# Designing a minibinder against a DUF5615 family PIN-like protein

The target, a DUF5615 family PIN-like protein from Chromatiaceae: MKLLLDMNLSPVWVSLLGTAGWETVHWSAVGDASTSDLHIMGWAKEHGYCVVTNDLDFSAILAATRADGPSVIQIRGQDLAPDSLGQTLITVLRNHADALTDGAILTLDLRTARVRRLPLR

The starting binder, 73 residues long: RPPPPLSRATILFILRLMRNLAERLREAGAEDDPEEDRDIAQVMRRAERGEPGFPEEFDRVFRRFLRRNGLRQ

This is the structural model for those sequences.
């Protein structure tokens, strides 16, 4: 699976997730910072990316539209730095890689991960 | 930098998202927008047929949709 980081996450995540074995890109290398969430979702789906984000908008769009993708990895919490969260995220992604490849929302809240298969009800 | 151009398949995917989202917003109490519904349907037909100008029409319809529904542009 490939990972797309939204503008709200540090580009430092690119090297960490890349070293863990996933092709990873930050949106700043792809397009305009003001690009809408719907456009980013369309681009991610076309190019086979899972979206990594710290906000609720992508998950809310997936829920409202009953779309079958792209997969979204939603990180919740106060400290989103790779030094503090990185190994937890890597472990969680490895544990759920098949679901994320097939279409899922993964929510990581502190050290708890929840996975919901797409499309949502 | 401008966002990358979208393929026809991706434009159709986004148009389906917009239609479904508009339906959910109406269920949550938003007012009907028959002009928006017609515009989405028309650009979908043009994109399905590969008619010239559908990407520019998509841009116009998409920007209006974001503005009208208070979504991030």
């Amino acid at each position: 699976m490939k990972l797309l980081l939204d503008m709200n996450l540090s580009p430092v995540w690119v090297s960490l997730l890349g070293t863990a074995g996933w092709e990873t890109v930050h949106w700043s290398a792809v397009g305009d910072a003001s690009t809408s969430d719907l456009h980013i979702m369309g681009w991610a789906k076309e190019h086979g990316y899972c979206v990594v984000t710290n906000d609720l908008d992508f998950s809310a769009i997936l829920a409202a539209t009953r779309a079958d993708g792209p997969s979204v990895i939603q990180i919740r919490g106060q400290d989103l730095a790779p030094d503090s969260l990185g190994q937890t995220l890597i472990t969680v992604l490895r544990n759920h890689a098949d679901a994320l490849t097939d279409g899922a929302i993964l929510t990581l809240d502190l050290r708890t991960a929840r996975v919901r298969r797409l499309p949502l009800r | 930098r401008p966002p990358p151009p979208l393929s026809r398949a991706t434009i159709l995917f986004i148009l389906r998202l917009m239609r479904n989202l508009a339906e959910r917003l109406r269920e949550a109490g938003a007012e009907d927008d028959p002009e928006e519904d017609r515009d989405i349907a028309q650009v979908m037909r043009r994109a399905e047929r590969g008619e010239p100008g559908f990407p520019e029409e998509f841009d116009r319809v998409f920007r209006r949709f974001l503005r009208r529904n208070g979504l991030r542009q």

The site centers on a target helix bearing L38, H39, G42, W43, K45 and E46. The binder's N-terminal loop reaches target W27 to D32, its first helix extends to target A64 and T65, and its third helix and tail lie against target S34 to L38.

All structures and binding changes here are computational predictions, not observations. Each design makes replacements in the baseline, the best binder so far, and only an improvement is carried forward.

## Design 1

The replacement is L to M at position 71, where the tail's leucine only grazes target L38. Is this a gain or a loss for binding?

A predicted gain, and M71 enters the baseline. Methionine packs against target L38, probably because its longer, flexible chain spans a gap that leucine cannot.

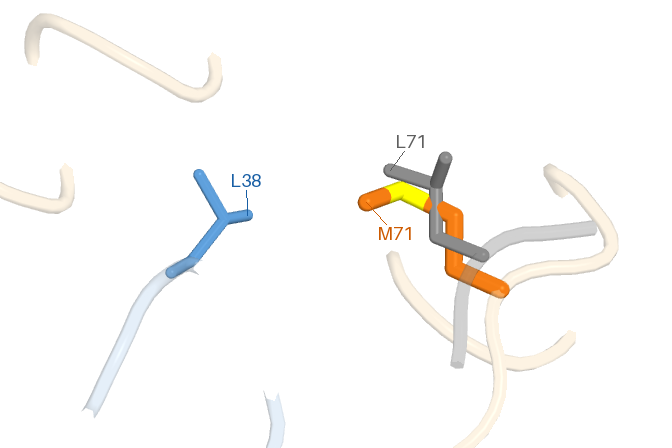
L to M at position 71 beside target L38, with the old side chain gray, the new one orange and the target blue. Here and below, any dashes link polar atoms that lie close in one sampled model; the description keeps to bonds found in a majority of the models.

## Design 2

Binder R1 rests on target A29 and G31 and hydrogen-bonds to the backbones of target A29 and D32. Is binding enhanced by R to K at position 1?

No, predicted binding is essentially unaltered. Lysine keeps both hydrogen bonds and leans on target V30 instead, suggesting that either long, basic residue serves.

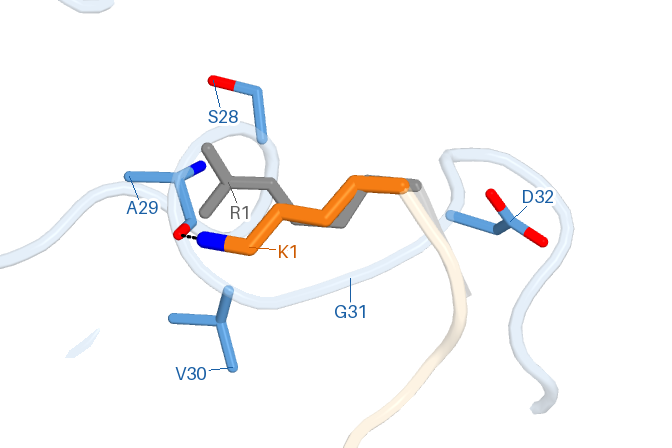
R to K at position 1, with target S28 through D32.

## Design 3

Binder L6 touches target H39, binder S7 hydrogen-bonds to target E46, and binder Q73 meets target S34. Could L to W at position 6, S to A at position 7 and Q to R at position 73 boost affinity?

No, they are expected to reduce it greatly. The model cannot place this binder reliably, so its contacts are unknown. Added bulk at position 6 and the missing hydroxyl at position 7 are both plausible causes.

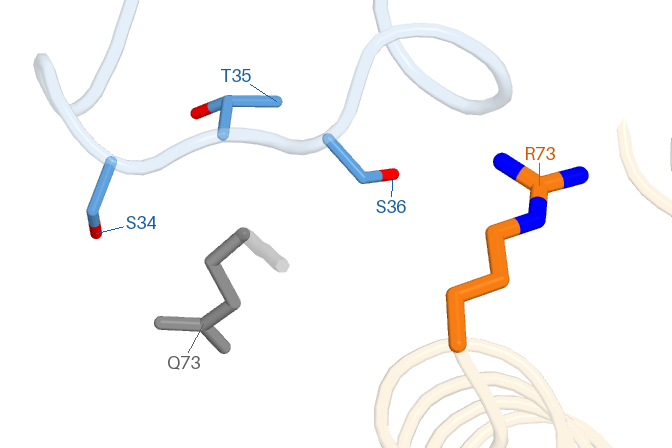
Q to R at position 73, overlaid on the baseline's pose near target S34, T35 and S36.

## Design 4

Binder S7, just before the first helix, hydrogen-bonds to target E46. Would you call S to G at position 7 a gain or a loss?

A loss, the model suggests. Glycine hardly reaches target E46, and binder I14 loses its packing against target L38. Removing the hydroxyl and loosening the backbone may both contribute.

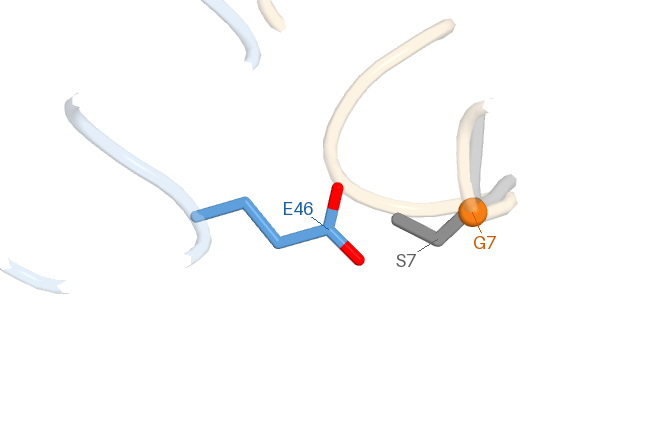
S to G at position 7, with target E46.

## Design 5

Binder A28 and A30 have no lasting target contact, while binder M71 sits against target L38. Is binding enhanced by A to R at position 28, A to Q at position 30 and M to L at position 71?

No, it is predicted to diminish. Binder R28 and Q30 find no steady partner, and the leucine only brushes target L38. Undoing design 1 probably costs something, though the other replacements may too.

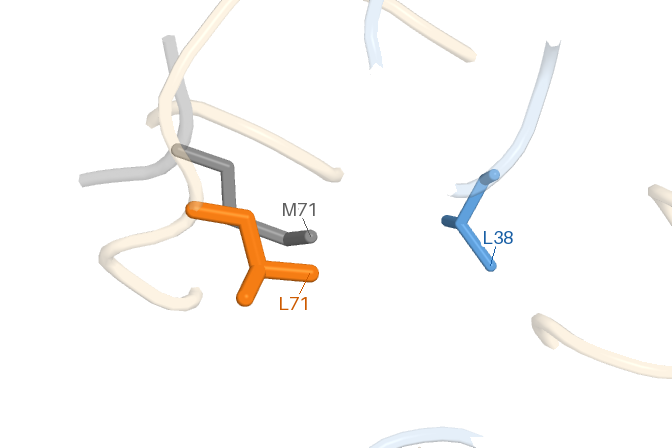
M to L at position 71, with target L38.

## Design 6

In the binder's first helix, R24 touches target A64, hydrogen-bonds to its backbone and lies near target R66. Could R to A at position 24 boost affinity?

Yes, computed binding improves, and A24 joins the baseline. Alanine still touches target A64, and binder Q73 gains a backbone hydrogen bond with target S36. Relieving the repulsion between two arginines seems to outweigh the hydrogen bond given up.

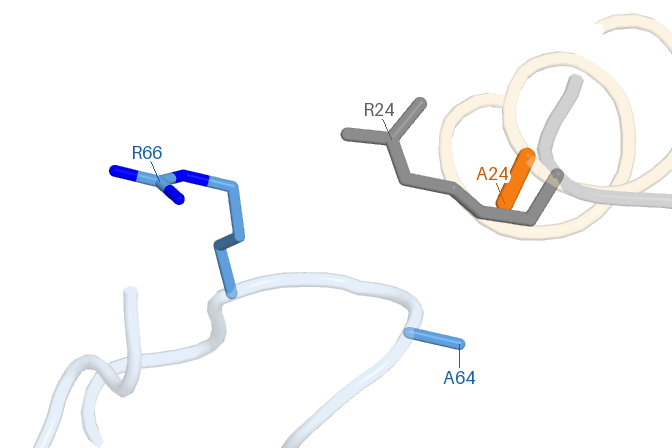
R to A at position 24, with target A64 and R66.

## Design 7

Binder F13 covers target G42 and K45, binder L17 meets target L38 and T65, and binder L66 touches target S36. Do F to N at position 13, L to R at position 17 and L to S at position 66 make a gain or a loss?

A large predicted loss, with no trustworthy bound arrangement. Making these hydrophobic helix residues polar probably dismantles central packing, but their separate effects are unknown.

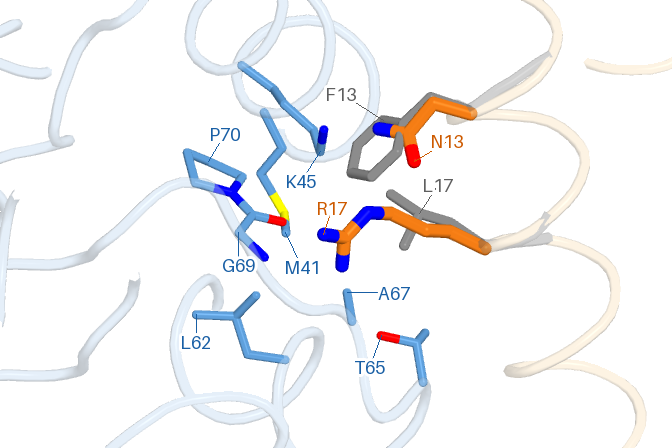
L to R at position 17 and F to N at position 13, overlaid on the baseline's pose near target M41, K45, T65 and P70.

## Design 8

Binder M18 grazes target L38, binder M71 packs against it, and binder R72 forms a salt bridge with target D37. Is binding enhanced by M to V at position 18, M to A at position 71 and R to E at position 72?

No, modelled binding is diminished. Valine still grazes target L38, but binder A71 and E72 hold no steady contact, and binder Q73 loses its backbone bond to target S36. Alanine is probably too short, and target D37 may repel glutamate.

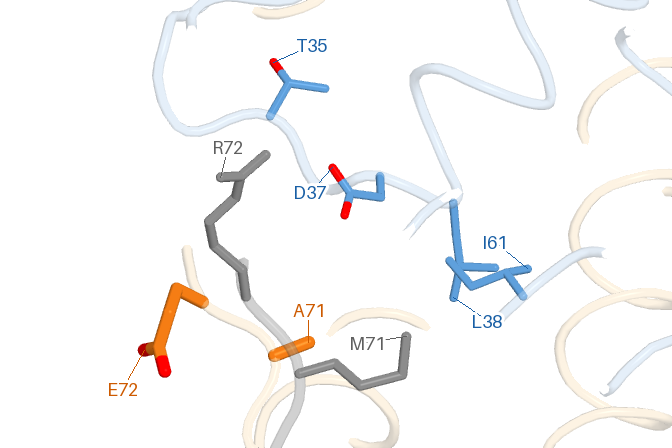
R to E at position 72 and M to A at position 71, with target T35, D37, L38 and I61.

## Design 9

Binder L6 touches target H39, binder S7 hydrogen-bonds to target E46, and binder I14 meets target L38 and G42. Could L to I at position 6, S to Q at position 7 and I to V at position 14 strengthen binding?

No, predicted binding falls sharply. Isoleucine keeps target H39 and valine keeps target L38 alone, while glutamine merely skims target E46 and H47. Binder R1 and P3 also lose contacts. The N-terminal loop may be unsettled, though no single replacement can be blamed.

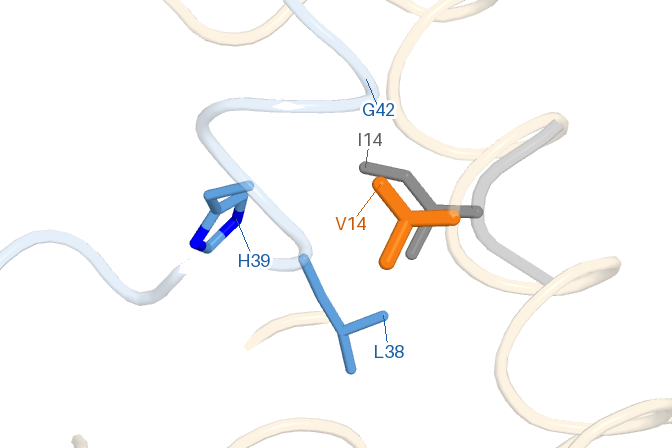
I to V at position 14, with target L38, H39 and G42.

## Design 10

In the binder's N-terminal loop, L6 lies against target H39. Is L to W at position 6, by itself, a gain or a loss?

A large loss, by prediction. Tryptophan hydrogen-bonds to target H39 and packs against both it and target W43, yet binder R1 lets go of target A29 and D32. Fitting the bulky ring may displace the loop, so local contacts come at a cost elsewhere.

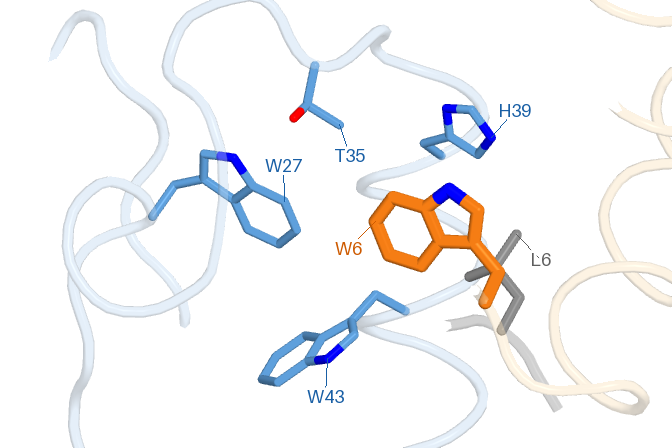
L to W at position 6, with target W27, T35, H39 and W43.

## Design 11

From the first helix, binder F13 covers target G42 and K45. Is binding enhanced by F to L at position 13?

No, it is greatly diminished in the model. Leucine touches target K45 and E46 but leaves target G42, and binder R1 loses its hydrogen bonds. Glycine has no side chain, so it likely offers a shallow patch that a flat ring fills better.

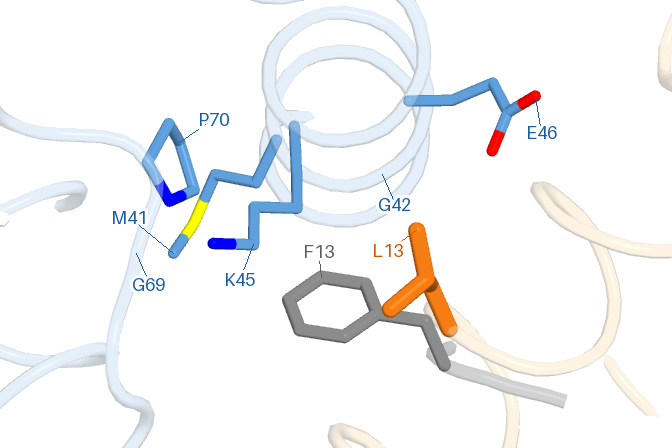
F to L at position 13, with target G42, K45, E46 and P70.

## Design 12

Binder L21, in the first helix, makes only glancing contact with target A64 and T65. Could L to T at position 21 boost affinity?

No, a steep drop is predicted, and the binder has no dependable placement. The sparse contacts do not explain this. Threonine, polar and less suited to helices, may disturb the binder's own fold.

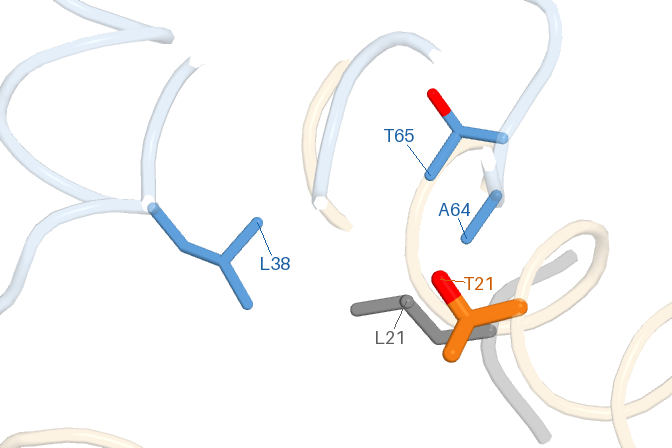
L to T at position 21, overlaid on the baseline's pose near target L38, A64 and T65.

## Design 13

Binder R1 holds the backbones of target A29 and D32. Binder T10 touches target G42 and hydrogen-bonds to target E46, while binder I14 meets target L38 and G42. Are R to K at position 1, T to A at position 10 and I to V at position 14 a gain or a loss?

A computed gain, and all three enter the baseline. Lysine keeps the hydrogen bonds and touches target V30, alanine rests on target E46, and valine retains target L38. Binder P3 and L6 gain packing against target T35 and W43, respectively, and the backbone of binder P4 hydrogen-bonds to target H39.

Smaller helix side chains may let the loop settle closer. Still, the credit belongs to the combination: lysine alone is neutral in design 2, and the others are never isolated.

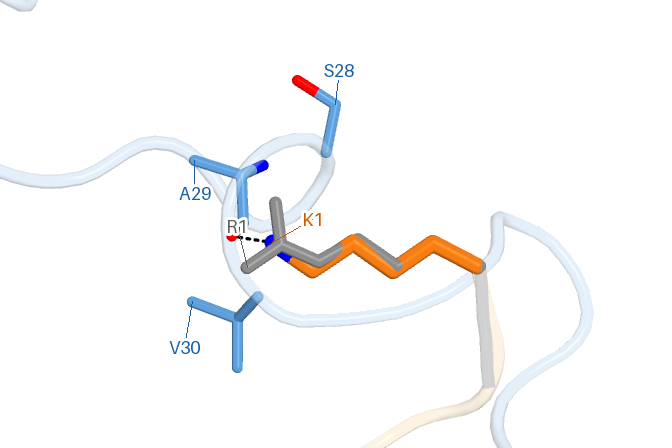
R to K at position 1, with target S28, A29 and V30.

## Design 14

Binder F13 now contacts target G42, K45 and P70. Is binding enhanced by F to M at position 13?

No, it is expected to weaken. Methionine keeps only target K45. As with leucine, hydrophobicity without the ring's shape appears insufficient.

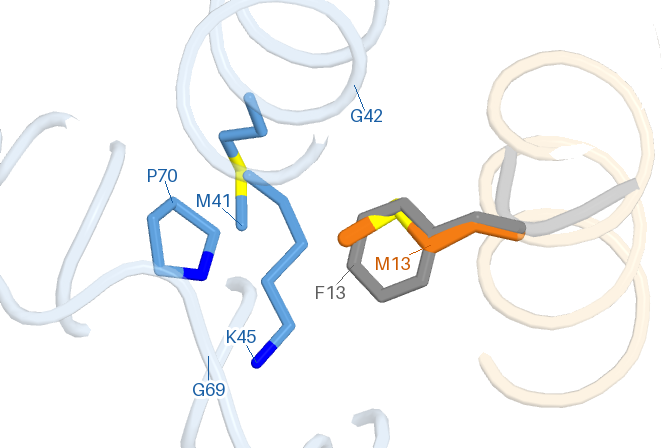
F to M at position 13, with target G42, K45 and P70.

## Design 15

Binder F62, in the third helix, presses against target L38 and H39. Could F to L at position 62 strengthen binding?

No, predicted binding stays level. Leucine gives up target H39 but keeps target L38, suggesting that this position can do without an aromatic ring.

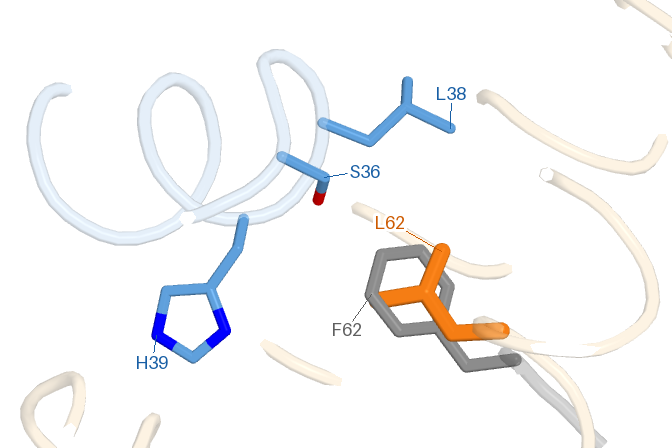
F to L at position 62, with target S36, L38 and H39.

## Design 16

In this baseline, binder R72 only brushes target S34 and S36. Is R to K at position 72 a gain or a loss?

Seemingly neither, as the prediction is a wash. Lysine skims target S36 and D37. Keeping the positive charge at a loosely engaged tail position probably changes little.

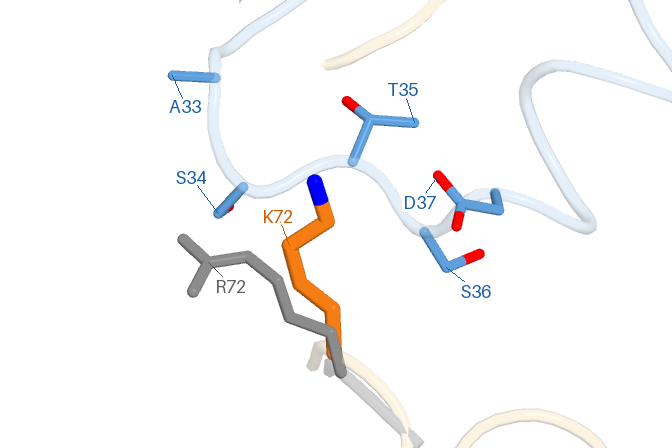
R to K at position 72, with target A33 through D37.

## Design 17

Binder M44, in the second helix, has no persistent target contact. Is binding enhanced by M to E at position 44?

No, computed binding is essentially unchanged. Glutamate also finds no partner, presumably because it sits away from the interface.

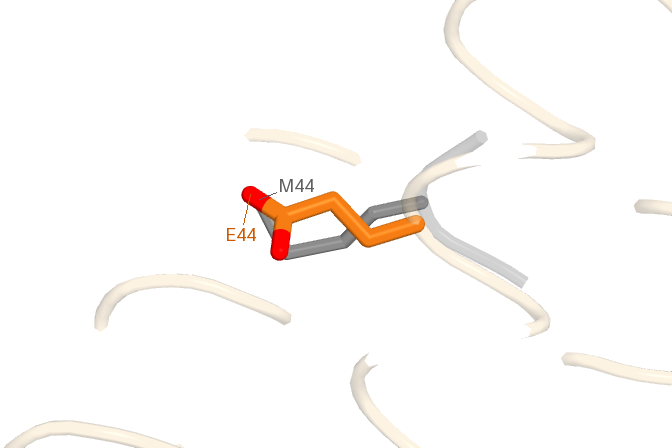
M to E at position 44, with no target residue close enough to draw.

## Design 18

Binder N20, in the first helix, touches target T65 and hydrogen-bonds to its backbone. Could N to R at position 20 boost affinity?

No, it is expected to stay level. Arginine makes the same contacts, so either hydrogen-bond donor seems adequate. Binder L21 gains packing against target L38 and T65, while binder A24 loses target A64.

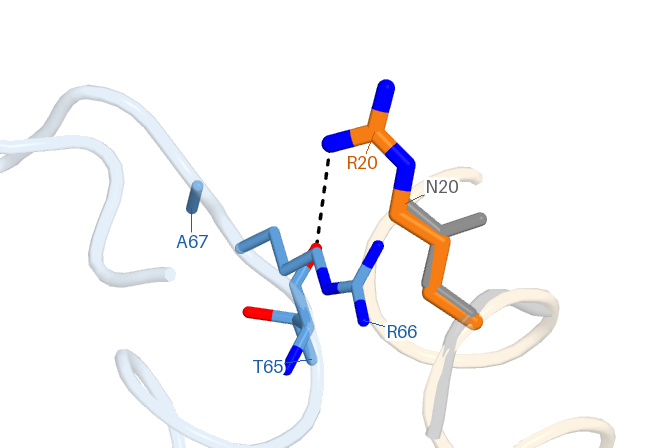
N to R at position 20, with target T65, R66 and A67.

## What the target wants

The best binder is design 13, predicted to bind far better than the start. It carries R to K at position 1, T to A at position 10, I to V at position 14, R to A at position 24 and L to M at position 71.

Its sequence: KPPPPLSRAAILFVLRLMRNLAEALREAGAEDDPEEDRDIAQVMRRAERGEPGFPEEFDRVFRRFLRRNGMRQ

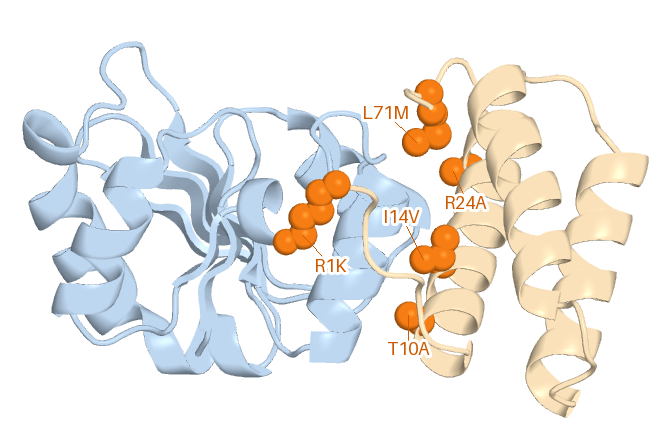
The final complex, with the target pale blue, the binder pale orange and side chains that differ from the start as orange spheres.

The predictions favor a hydrophobic cluster around target L38, supplied by binder V14, L17, F62, F65 and M71. Methionine's reach helps at position 71, while leucine suffices at position 62. Over target G42, K45 and P70, they prefer the ring of binder F13 to either aliphatic alternative tried.

At the edges, they favor a binder loop with lysine or arginine at position 1 along the target backbone, leucine at position 6 against target H39 and W43, and serine at position 7 bonded to target E46. Small residues at binder positions 10 and 14 work together with K1. A hydrogen-bond donor at position 20 suits the backbone of target T65, and alanine at position 24 suits target A64.

The predictions argue against arginine facing target R66, tryptophan at binder position 6, glycine at position 7 and threonine in place of binder L21. They also disfavor making binder positions 13, 17 and 66 polar together.